The target is a NifU family protein from Trebonia, and the sequence shown may be only one domain of it.

Target sequence: MQDIASMLAADGYNLAVEELGHRVALTVSPGPEACEDCLVPKDVFRGIAAHQLGIEGDLIDITYPADLPGYQGSTH

The binder is an antibody Fv, heavy chain (HC) and light chain (LC), each numbered sequentially from its first residue: VH: EVKLVESGGGLVKPGGSLKLSCAASGFDFSIYFMSWVRQTPEKRLEWVATIFLDNDLQYSLDSVKGRFTFFRDNARNTLYLQMSSLRSEDTAMYFCSRFGFPRRDNYWGQGTLVTVSS VL: DVLMTQTPLSLPVGLGDQASISCRSSQSLLDSDGFNYLEWYLQKPGQSPKLLIYKASHRASGVPDRFSGSGSGTDFTLKISRVEAEDLGVYYCFQGLTFPNTFGGGTKLEIK

Predicted starting complex, target first:
């Protein structure tokens, strides 16, 4: 997960990881200069995360900036 | 400056082999996804493979499986394509391309020409 | 596999004219996240392809605002509001939702 967090941070995103028993919740939030709607499809991200975590993808919950209240979209 | 330079193309006979390289510079190679895309003589573009952050997570065209091997070497900032059992339909300009989680930018090299002919 | 069909194959225009290029996919490119995973590329003569538009409507870095993308689901359009000589080349649409990823057949923009 640190490699994924570093990858997101390089483009101005924050990754929050929450472990809830056997499930993992991943929340991607934009920093000041990040593009809120630039991210790859969630299924692509789920596959990468499942590979890095060594767990089944259906145990991973993903929240993108577009899923959050106050979404404004990319300005770039 | 982001820079991608492909090399290793050439003329080969059907059934032959080639190894293509894509040397990357100007960015942290280890945190970007890499793809091979080819352009046929008819100018059609065809996606060939995507290699994510390591070599264990990748996808490729069914028509090249078993013949093409894709490998990224993050220590050398280099993407490789080992081709074998080449066919005339593999004749194309081969590009490497970088993309990341944000899709707002991607970059392509200049390409390396592979010609498969008797 | 997702088939991408572009029209027209060739588009002659005068400088300063508007140009419009259509791309249709055989499957919806709209993902459950609410975005369409459709991109537009321009390949100028003698160059490699360059990203113009991603997620159907977002301009890539450095792309002039005379380029705009629209559409959803299976029908997409690229518009150039005032064609300039530097816009010559072949335009390709591309879907990045499903592997294998696929390109359209291309539209050659020509200045008449």
């Amino acid at each position: 997960m640190q490699d994924i967090a570093s990858m997101l941070a390089a483009d101005g995103y924050n990754l929050a990881v929450e472990e809830l028993g056997h499930r993992v919740a991943l929340t991607v939030s934009p920093g000041p200069e990040a593009c809120e709607d630039c991210l790859v499809p969630k299924d692509v991200f789920r596959g990468i995360a499942a590979h890095q975590l060594g767990i089944e993808g259906d145990l991973i919950d993903i929240t993108y900036p577009a899923d959050l209240p106050g979404y404004q979209g990319s300005t770039h | 400056e982001v820079k991608l330079v492909e090399s290793g193309g050439g003329l080969v006979k059907p059934g032959g082999s080639l190894k293509l390289s894509c040397a990357a510079s100007g960015f942290d190679f280890s945190i970007y996804f890499m793809s091979w895309v080819r352009q046929t003589p008819e100018k059609r573009l065809e996606w060939v493979a995507t290699i994510f952050l390591d070599n264990d997570l990748q996808y490729s065209l069914d028509s090249v499986k078993g013949r093409f091997t894709f490998f990224r070497d993050n220590a050398r900032n280099t993407l490789y394509l080992q081709m074998s059992s080449l066919r005339s339909e593999d004749t194309a300009m081969y590009f490497c391309s970088r993309f990341g989680f944000p899709r707002r930018d991607n970059y392509w090299g200049q390409g390396t020409l592979v010609t498969v002919s008797s | 596999d997702v088939l991408m069909t572009q029209t027209p194959l060739s588009l002659p225009v005068g400088l300063g004219d508007q140009a419009s290029i259509s791309c249709r996919s055989s499957q919806s490119l709209l993902d459950s996240d609410g975005f369409n995973y459709l991109e537009w590329y321009l390949q100028k003569p003698g160059q490699s392809p360059k990203l113009l538009i991603y997620k159907a409507s977002h301009r890539a870095s450095g792309v002039p605002d005379r380029f705009s993308g629209s559409g959803s689901g299976t029908d997409f359009t690229l518009k150039i509001s005032r064609v300039e000589a530097e816009d010559l080349g072949v335009y390709y649409c591309f879907q990045g939702l499903t592997f294998p990823n696929t390109f359209g057949g291309g539209t050659k923009l020509e200045i008449k």

Everything below, structures and binding effects alike, is computed: none of these antibodies has been made or tested in a lab, so read every outcome as a prediction.

The first mutant carries two LC mutations, H58R in CDR-L2 and F99Y in CDR-L3. The first trades a weakly basic ring for a full positive charge, and the second adds a hydroxyl to an aromatic ring. What H58 and F99 touch can't be said, because the model doesn't place the starting antibody on the target reliably. The calculation sees essentially no change, so the starting design remains the running best. The mutant isn't placed reliably either, so there are no contacts to explain the tie, and a pair like this can't show whether one mutation offsets the other.

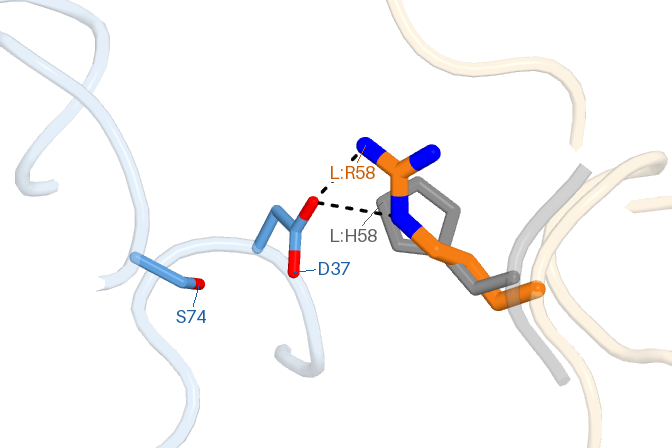
Close-up of LC H58R near the target's D37 and S74, with the old side chain in gray, the new one in orange and the target's residues in blue. Each close-up shows one of several predicted models, with close polar atoms joined by dashes; some don't hold up in repeat predictions, and the text doesn't count them.

Next comes LC K55I, also in CDR-L2. It replaces a long, positively charged side chain with a branched, purely nonpolar one. K55's partners are unknown for the same reason as before. This mutant is a poorer predicted binder than the running best, and K55 stays. I55 has no trustworthy contacts to examine. One plausible reading is that the lysine's charge or hydrogen-bonding ability is useful here, since isoleucine offers neither.

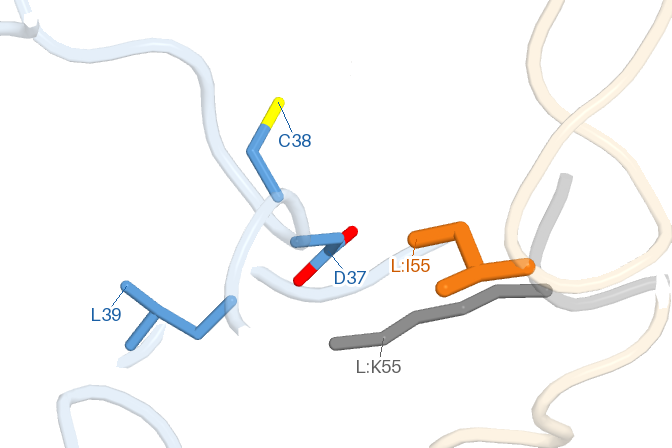
Close-up of LC K55I, with the target's D37, C38 and L39 drawn.

LC D31W moves to CDR-L1 and swaps a small acidic residue for the largest aromatic one. Again, no reliable contacts are available for D31. The mutation is disfavored by the calculation, and the running best keeps its aspartate. Size, polarity and charge all change at once, and without a dependable placement of W31 the structure can't say which of them matters.

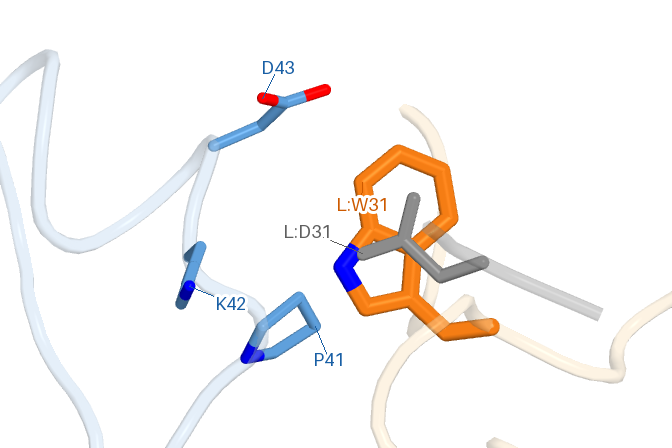
Close-up of LC D31W, with the target's P41, K42 and D43 drawn.

The next mutant pairs HC F33Y in CDR-H1 with LC Y37F in CDR-L1. One chain gains a ring hydroxyl and the other loses one, while both positions stay aromatic. Neither original residue has contacts that can be trusted yet. The pair is predicted to bind about as well as the running best, which is therefore left as it was. Both swaps are conservative in shape, which may be why so little happens, but two opposing effects could also cancel.

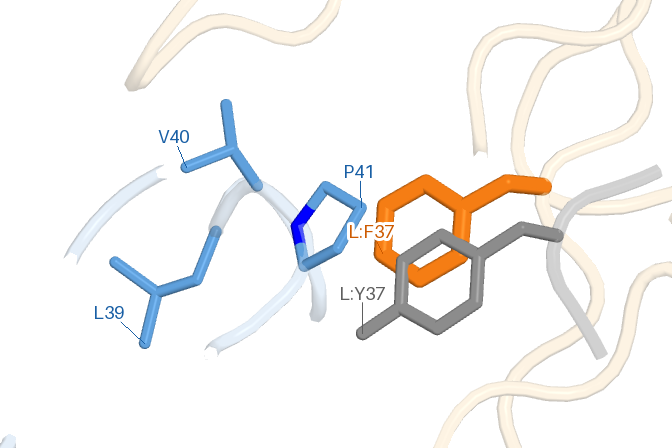
Close-up of LC Y37F, with the target's L39, V40 and P41 drawn.

HC L57W, in CDR-H2, replaces a medium-sized nonpolar side chain with a much bulkier aromatic one. L57's surroundings are still unresolved. The mutant is predicted to bind more weakly than the running best, so L57 is retained. W57 has no reliable placement, so a clash is only a guess. What the result does suggest is that extra nonpolar bulk isn't automatically welcome here.

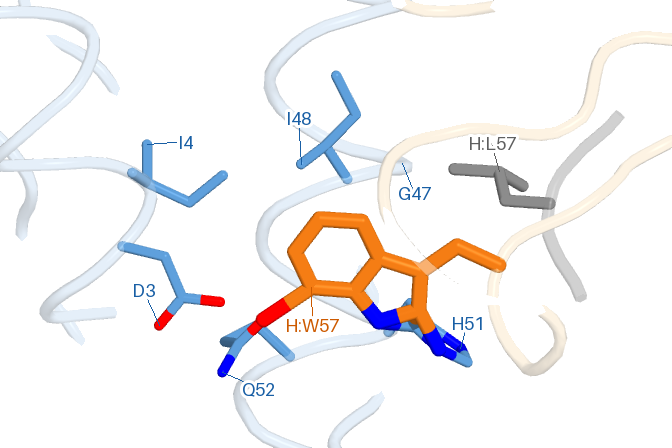
Close-up of HC L57W, with the target's D3, I4, G47, I48, H51 and Q52 drawn.

LC D33S is another CDR-L1 mutation. It removes a negative charge and leaves a small, neutral side chain with a hydroxyl. D33's own contacts are unknown. This one is favored by the calculation, and S33 becomes part of the running best. The antibody now has a placement worth reading, in which S33 sits loosely near the target's K42 and Y64. Those light contacts don't explain the gain. An aspartate beside a lysine would normally look attractive, so simple charge pairing doesn't account for it either.

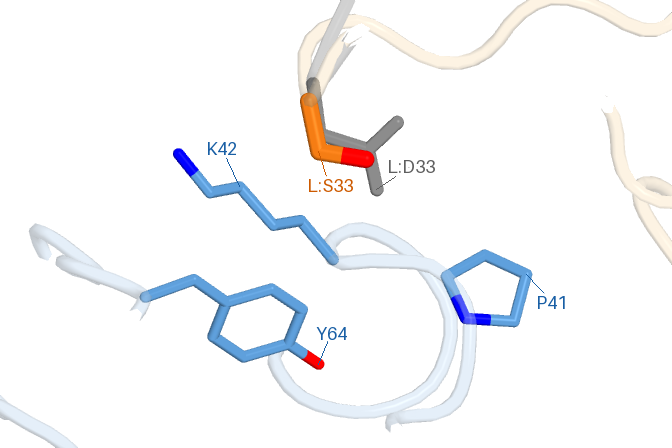
Close-up of LC D33S, with the target's P41, K42 and Y64 drawn.

HC P102R goes into CDR-H3, where P102 rests against the target's D11, on a helix, and Y13, on a strand. The mutation exchanges a compact, rigid residue for a long, positively charged one. The outcome is a tie with the running best, and P102 is kept. R102 holds on to D11 and Y13, reaches C38 as well, and forms a salt bridge with D11. That looks like an improvement on paper, yet the prediction doesn't reward it. Perhaps the new charge pairing is paid for elsewhere, but the contacts don't show where.

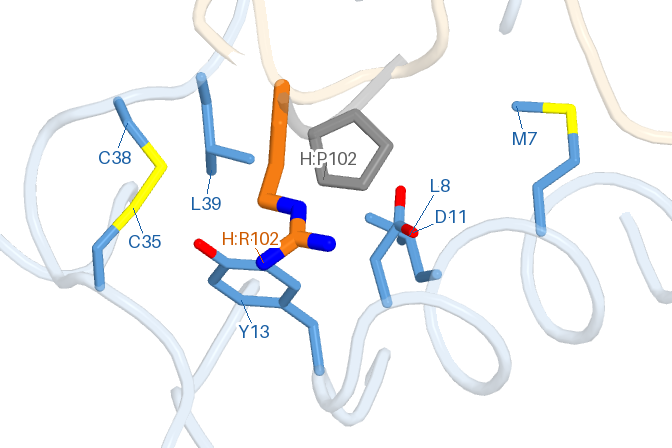
Close-up of HC P102R, with the target's M7, L8, D11, Y13, C35, C38 and L39 drawn.

Two HC mutations come together next: F33Y in CDR-H1 and L57R in CDR-H2. In the running best, F33 lies against the target's M7 and I48, and L57 against I48 and H51, all of them helix residues. The double mutant is predicted to destabilize the complex by a large margin, and neither mutation is carried forward. The model no longer places the antibody reliably, so Y33 and R57 have no contacts to report. Putting a positive charge where leucine met I48 is a likely problem, but the pair doesn't isolate it from the added hydroxyl at position 33.

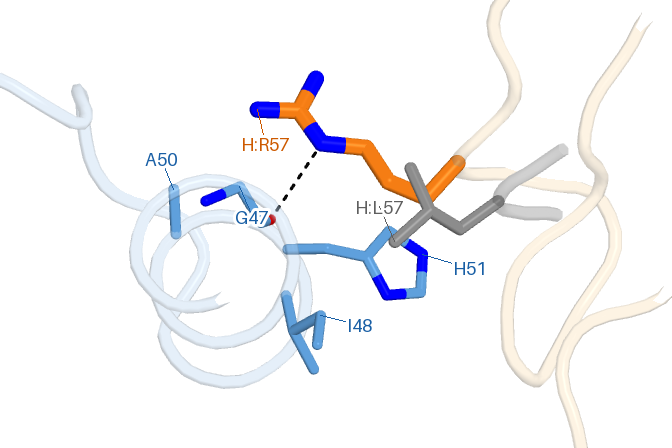
Close-up of HC L57R, with the target's G47, I48, A50 and H51 drawn.

HC I31E stays in CDR-H1. I31 makes nonpolar contact with the target's M7, and the mutation puts a negatively charged side chain in its place. The result is a poorer predicted binder, and the running best keeps I31. Confidence in the placement is lost again, so E31 can't be assigned any partner. The probable reason is that a charged carboxylate is a bad match for a methionine that a greasy side chain was covering.

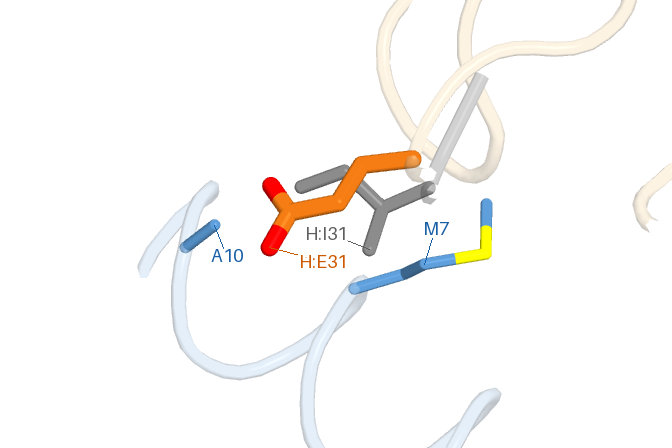
Close-up of HC I31E, with the target's M7 and A10 drawn.

LC H58R returns, this time alone and on the improved background. H58 already hydrogen-bonds to the target's D37, a loop residue, and lies against it. The mutation is predicted to stabilize the complex, and R58 joins the running best. R58 now forms a salt bridge with D37, while HC L53 gives up a contact with D3. A full positive charge facing an acid is the likely source of the gain. The same mutation made no difference earlier alongside F99Y, but that was in an antibody with no dependable placement, so the two results need not conflict.

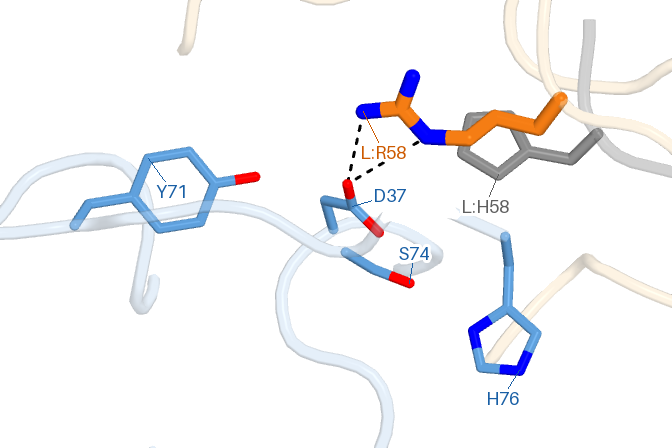
Close-up of LC H58R, with the target's D37, Y71, S74 and H76 drawn.

Another HC pair follows: I31L in CDR-H1 and L57F in CDR-H2. I31 covers M7, and L57 touches I48 and H51. Together the two mutations give a better predicted binder, and both enter the running best. L31 keeps M7 and adds S6. F57 keeps I48 and H51 and adds G47. Elsewhere, HC F99 gains V40 while LC K55 loses C38. Slightly broader nonpolar coverage of the helices is a reasonable explanation, though the credit can't be divided between the two mutations.

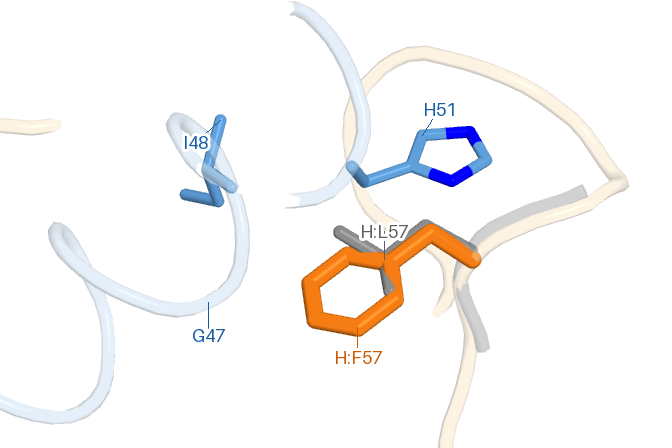
Close-up of HC L57F, with the target's G47, I48 and H51 drawn.

HC P102A revisits CDR-H3, where P102 still covers D11 and Y13. This mutation simply cuts the side chain down to a methyl group. It is disfavored by the calculation, and P102 stays in the running best. A102 keeps D11 and gains a hydrogen bond to it through its own backbone, but contact with Y13 disappears. HC F99 also loses V40, and LC S33 loses a hydrogen bond to K42. The likely reason is that alanine is too small to cover Y13. That fits the arginine result, since R102 keeps that contact and breaks even.

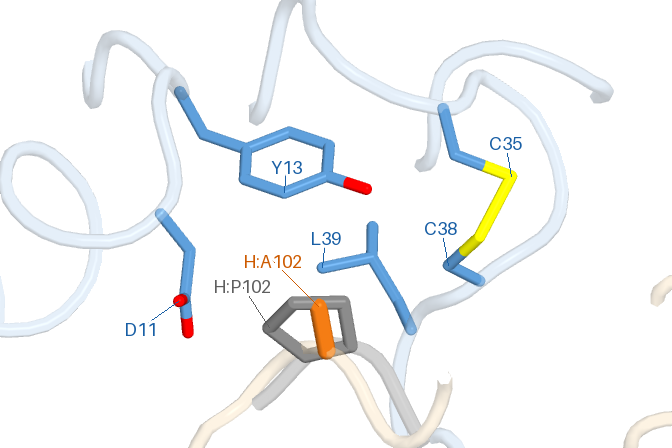
Close-up of HC P102A, with the target's D11, Y13, C35, C38 and L39 drawn.

LC G96S, in CDR-L3, adds a small hydroxyl-bearing side chain where there was none. G96 is only marginally in touch with the target's P41. The mutant is predicted to bind as tightly as the running best, no more and no less, so G96 is retained. S96 has the same marginal contact with P41 and nothing new, which probably explains the lack of effect.

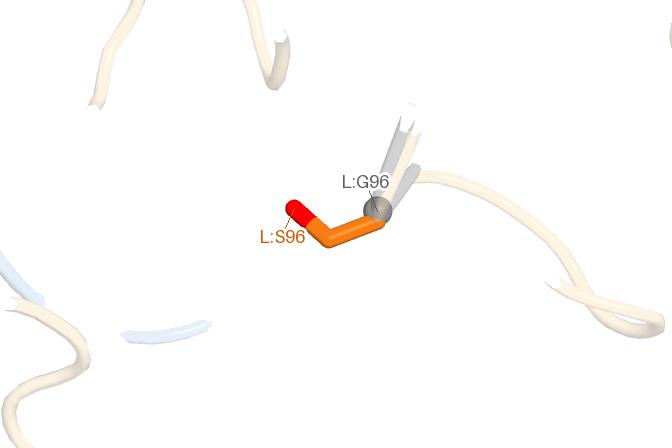
Close-up of LC G96S, where no target residue is close enough to be drawn.

HC L53F, in CDR-H2, replaces a leucine that sits on the target's M7 with a larger aromatic side chain. The mutant is predicted to bind more weakly than the running best, and L53 is kept. Locally the change looks good, because F53 reaches D3, I4 and I48 as well as M7, and LC K55 regains C38. The losses are in CDR-H3, where F101 no longer touches V28 and R104 no longer touches C35. The larger ring may be bought at the expense of the CDR-H3 fit.

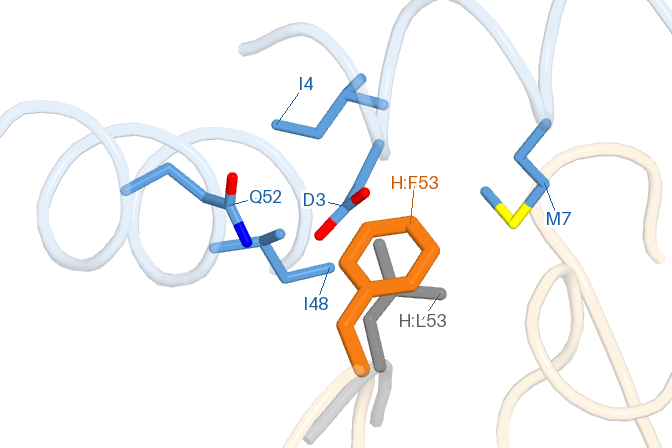
Close-up of HC L53F, with the target's D3, I4, M7, I48 and Q52 drawn.

The same L53F is then combined with HC R103N in CDR-H3. L53 covers M7 as before, while R103 pairs with the target's C38 through a hydrogen bond between the two backbones. This double mutant is a far poorer predicted binder, and the running best doesn't change. F53 makes the same broad set of contacts, and N103 preserves the backbone hydrogen bond. F101, however, loses V28, L39 and Y64 and picks up only I48. The drop is larger than with L53F alone, which suggests that R103N adds harm, although the surviving bond to C38 doesn't show how.

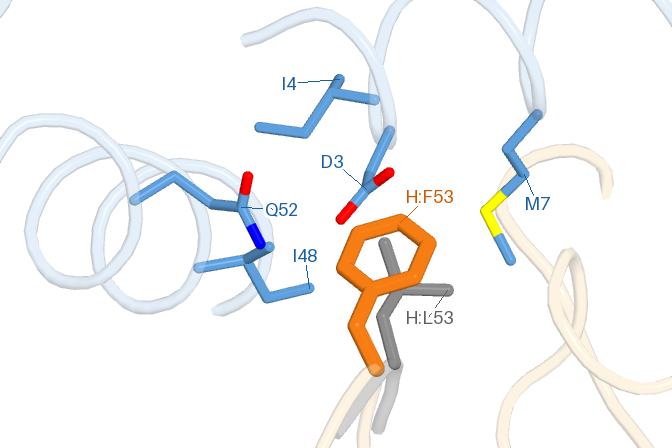
Close-up of HC L53F in the mutant that also carries R103N, with the target's D3, I4, M7, I48 and Q52 drawn.

Finally, HC L53F is paired with LC G96S. The starting contacts are the familiar ones, L53 on M7 and G96 just reaching P41. The pair is predicted to destabilize the complex relative to the running best, and neither mutation is kept. F53 again spreads over D3, I4, M7 and I48, and S96 is no closer to P41 than glycine was. LC K55 gains D37, but HC F99 loses V40 and F101 loses V28 and Y64. Since G96S alone is neutral, L53F is the likelier culprit, again with weakened CDR-H3 contacts.

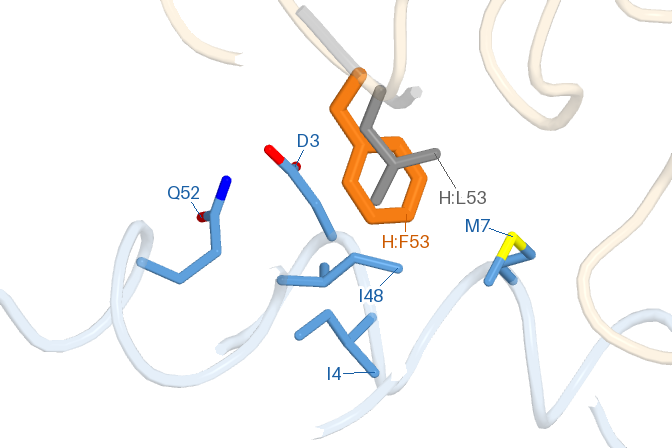
Close-up of HC L53F in the mutant that also carries LC G96S, with the target's D3, I4, M7, I48 and Q52 drawn.

The overall best is therefore the mutant that combines LC D33S, LC H58R, HC I31L and HC L57F. It is predicted to bind far more tightly than the starting design, and its modelled interface is a confident one: VH: EVKLVESGGGLVKPGGSLKLSCAASGFDFSLYFMSWVRQTPEKRLEWVATIFLDNDFQYSLDSVKGRFTFFRDNARNTLYLQMSSLRSEDTAMYFCSRFGFPRRDNYWGQGTLVTVSS VL: DVLMTQTPLSLPVGLGDQASISCRSSQSLLDSSGFNYLEWYLQKPGQSPKLLIYKASRRASGVPDRFSGSGSGTDFTLKISRVEAEDLGVYYCFQGLTFPNTFGGGTKLEIK

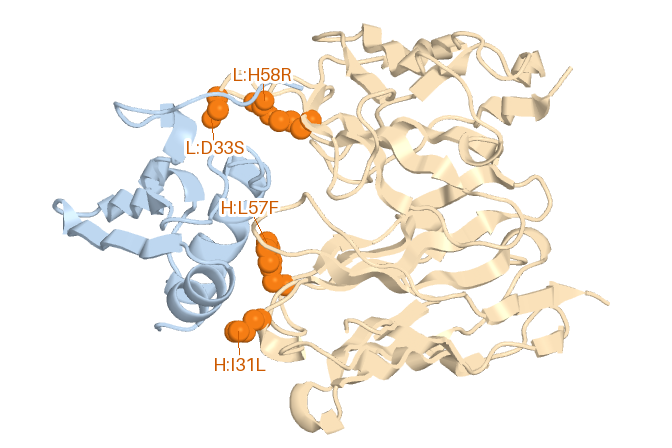
The whole final complex, with the target in pale blue, the binder in pale orange and the side chains that differ from the start shown as orange spheres.

What this target seems to want, first of all, is a nonpolar HC surface against its helices. HC F101 is the centerpiece of the model, touching M7, L8, V28, L39, V40, F45 and Y64. It is never mutated here, but the poorer L53F mutants all lose some of its contacts, so the predictions favor leaving its surroundings undisturbed. Around it, position 31 suits a nonpolar side chain over M7, and glutamate is disfavored. Position 57 accepts phenylalanine over G47, I48 and H51, at least together with I31L. Tryptophan does worse there, though it was tried before the placement was reliable, and arginine fails in company with F33Y. At position 53, leucine is the better choice: phenylalanine gains neighbors yet loses in all three mutants that carry it.

At HC 102, the side chain should be large enough to cover Y13. Proline does this, arginine does it without a net gain, and alanine falls short. R103 is best left alone, with the caveat that R103N was only tried alongside L53F.

The LC calls for more polar chemistry. The clearest case is a positive charge at position 58 to meet D37. K55 is also worth keeping, since its side chain hydrogen-bonds to the backbone of D37 and L39 in the final model, and isoleucine is disfavored. Serine at position 33 is favored over aspartate and ends up hydrogen-bonded to K42, though the reason for its advantage remains unclear. Y37 hydrogen-bonds to the backbone of L39 and V40, but its one replacement, tried in a pair before the placement was reliable, says little about how much that matters. Tryptophan at position 31 is best avoided, and position 96 looks indifferent to a small change.

The broader lesson is that a mutation's own contact list isn't enough. P102R gains a salt bridge and L53F gains neighbors, yet neither improves the prediction. The predictions favor side chains that match the patch they face while leaving the CDR-H3 packing intact.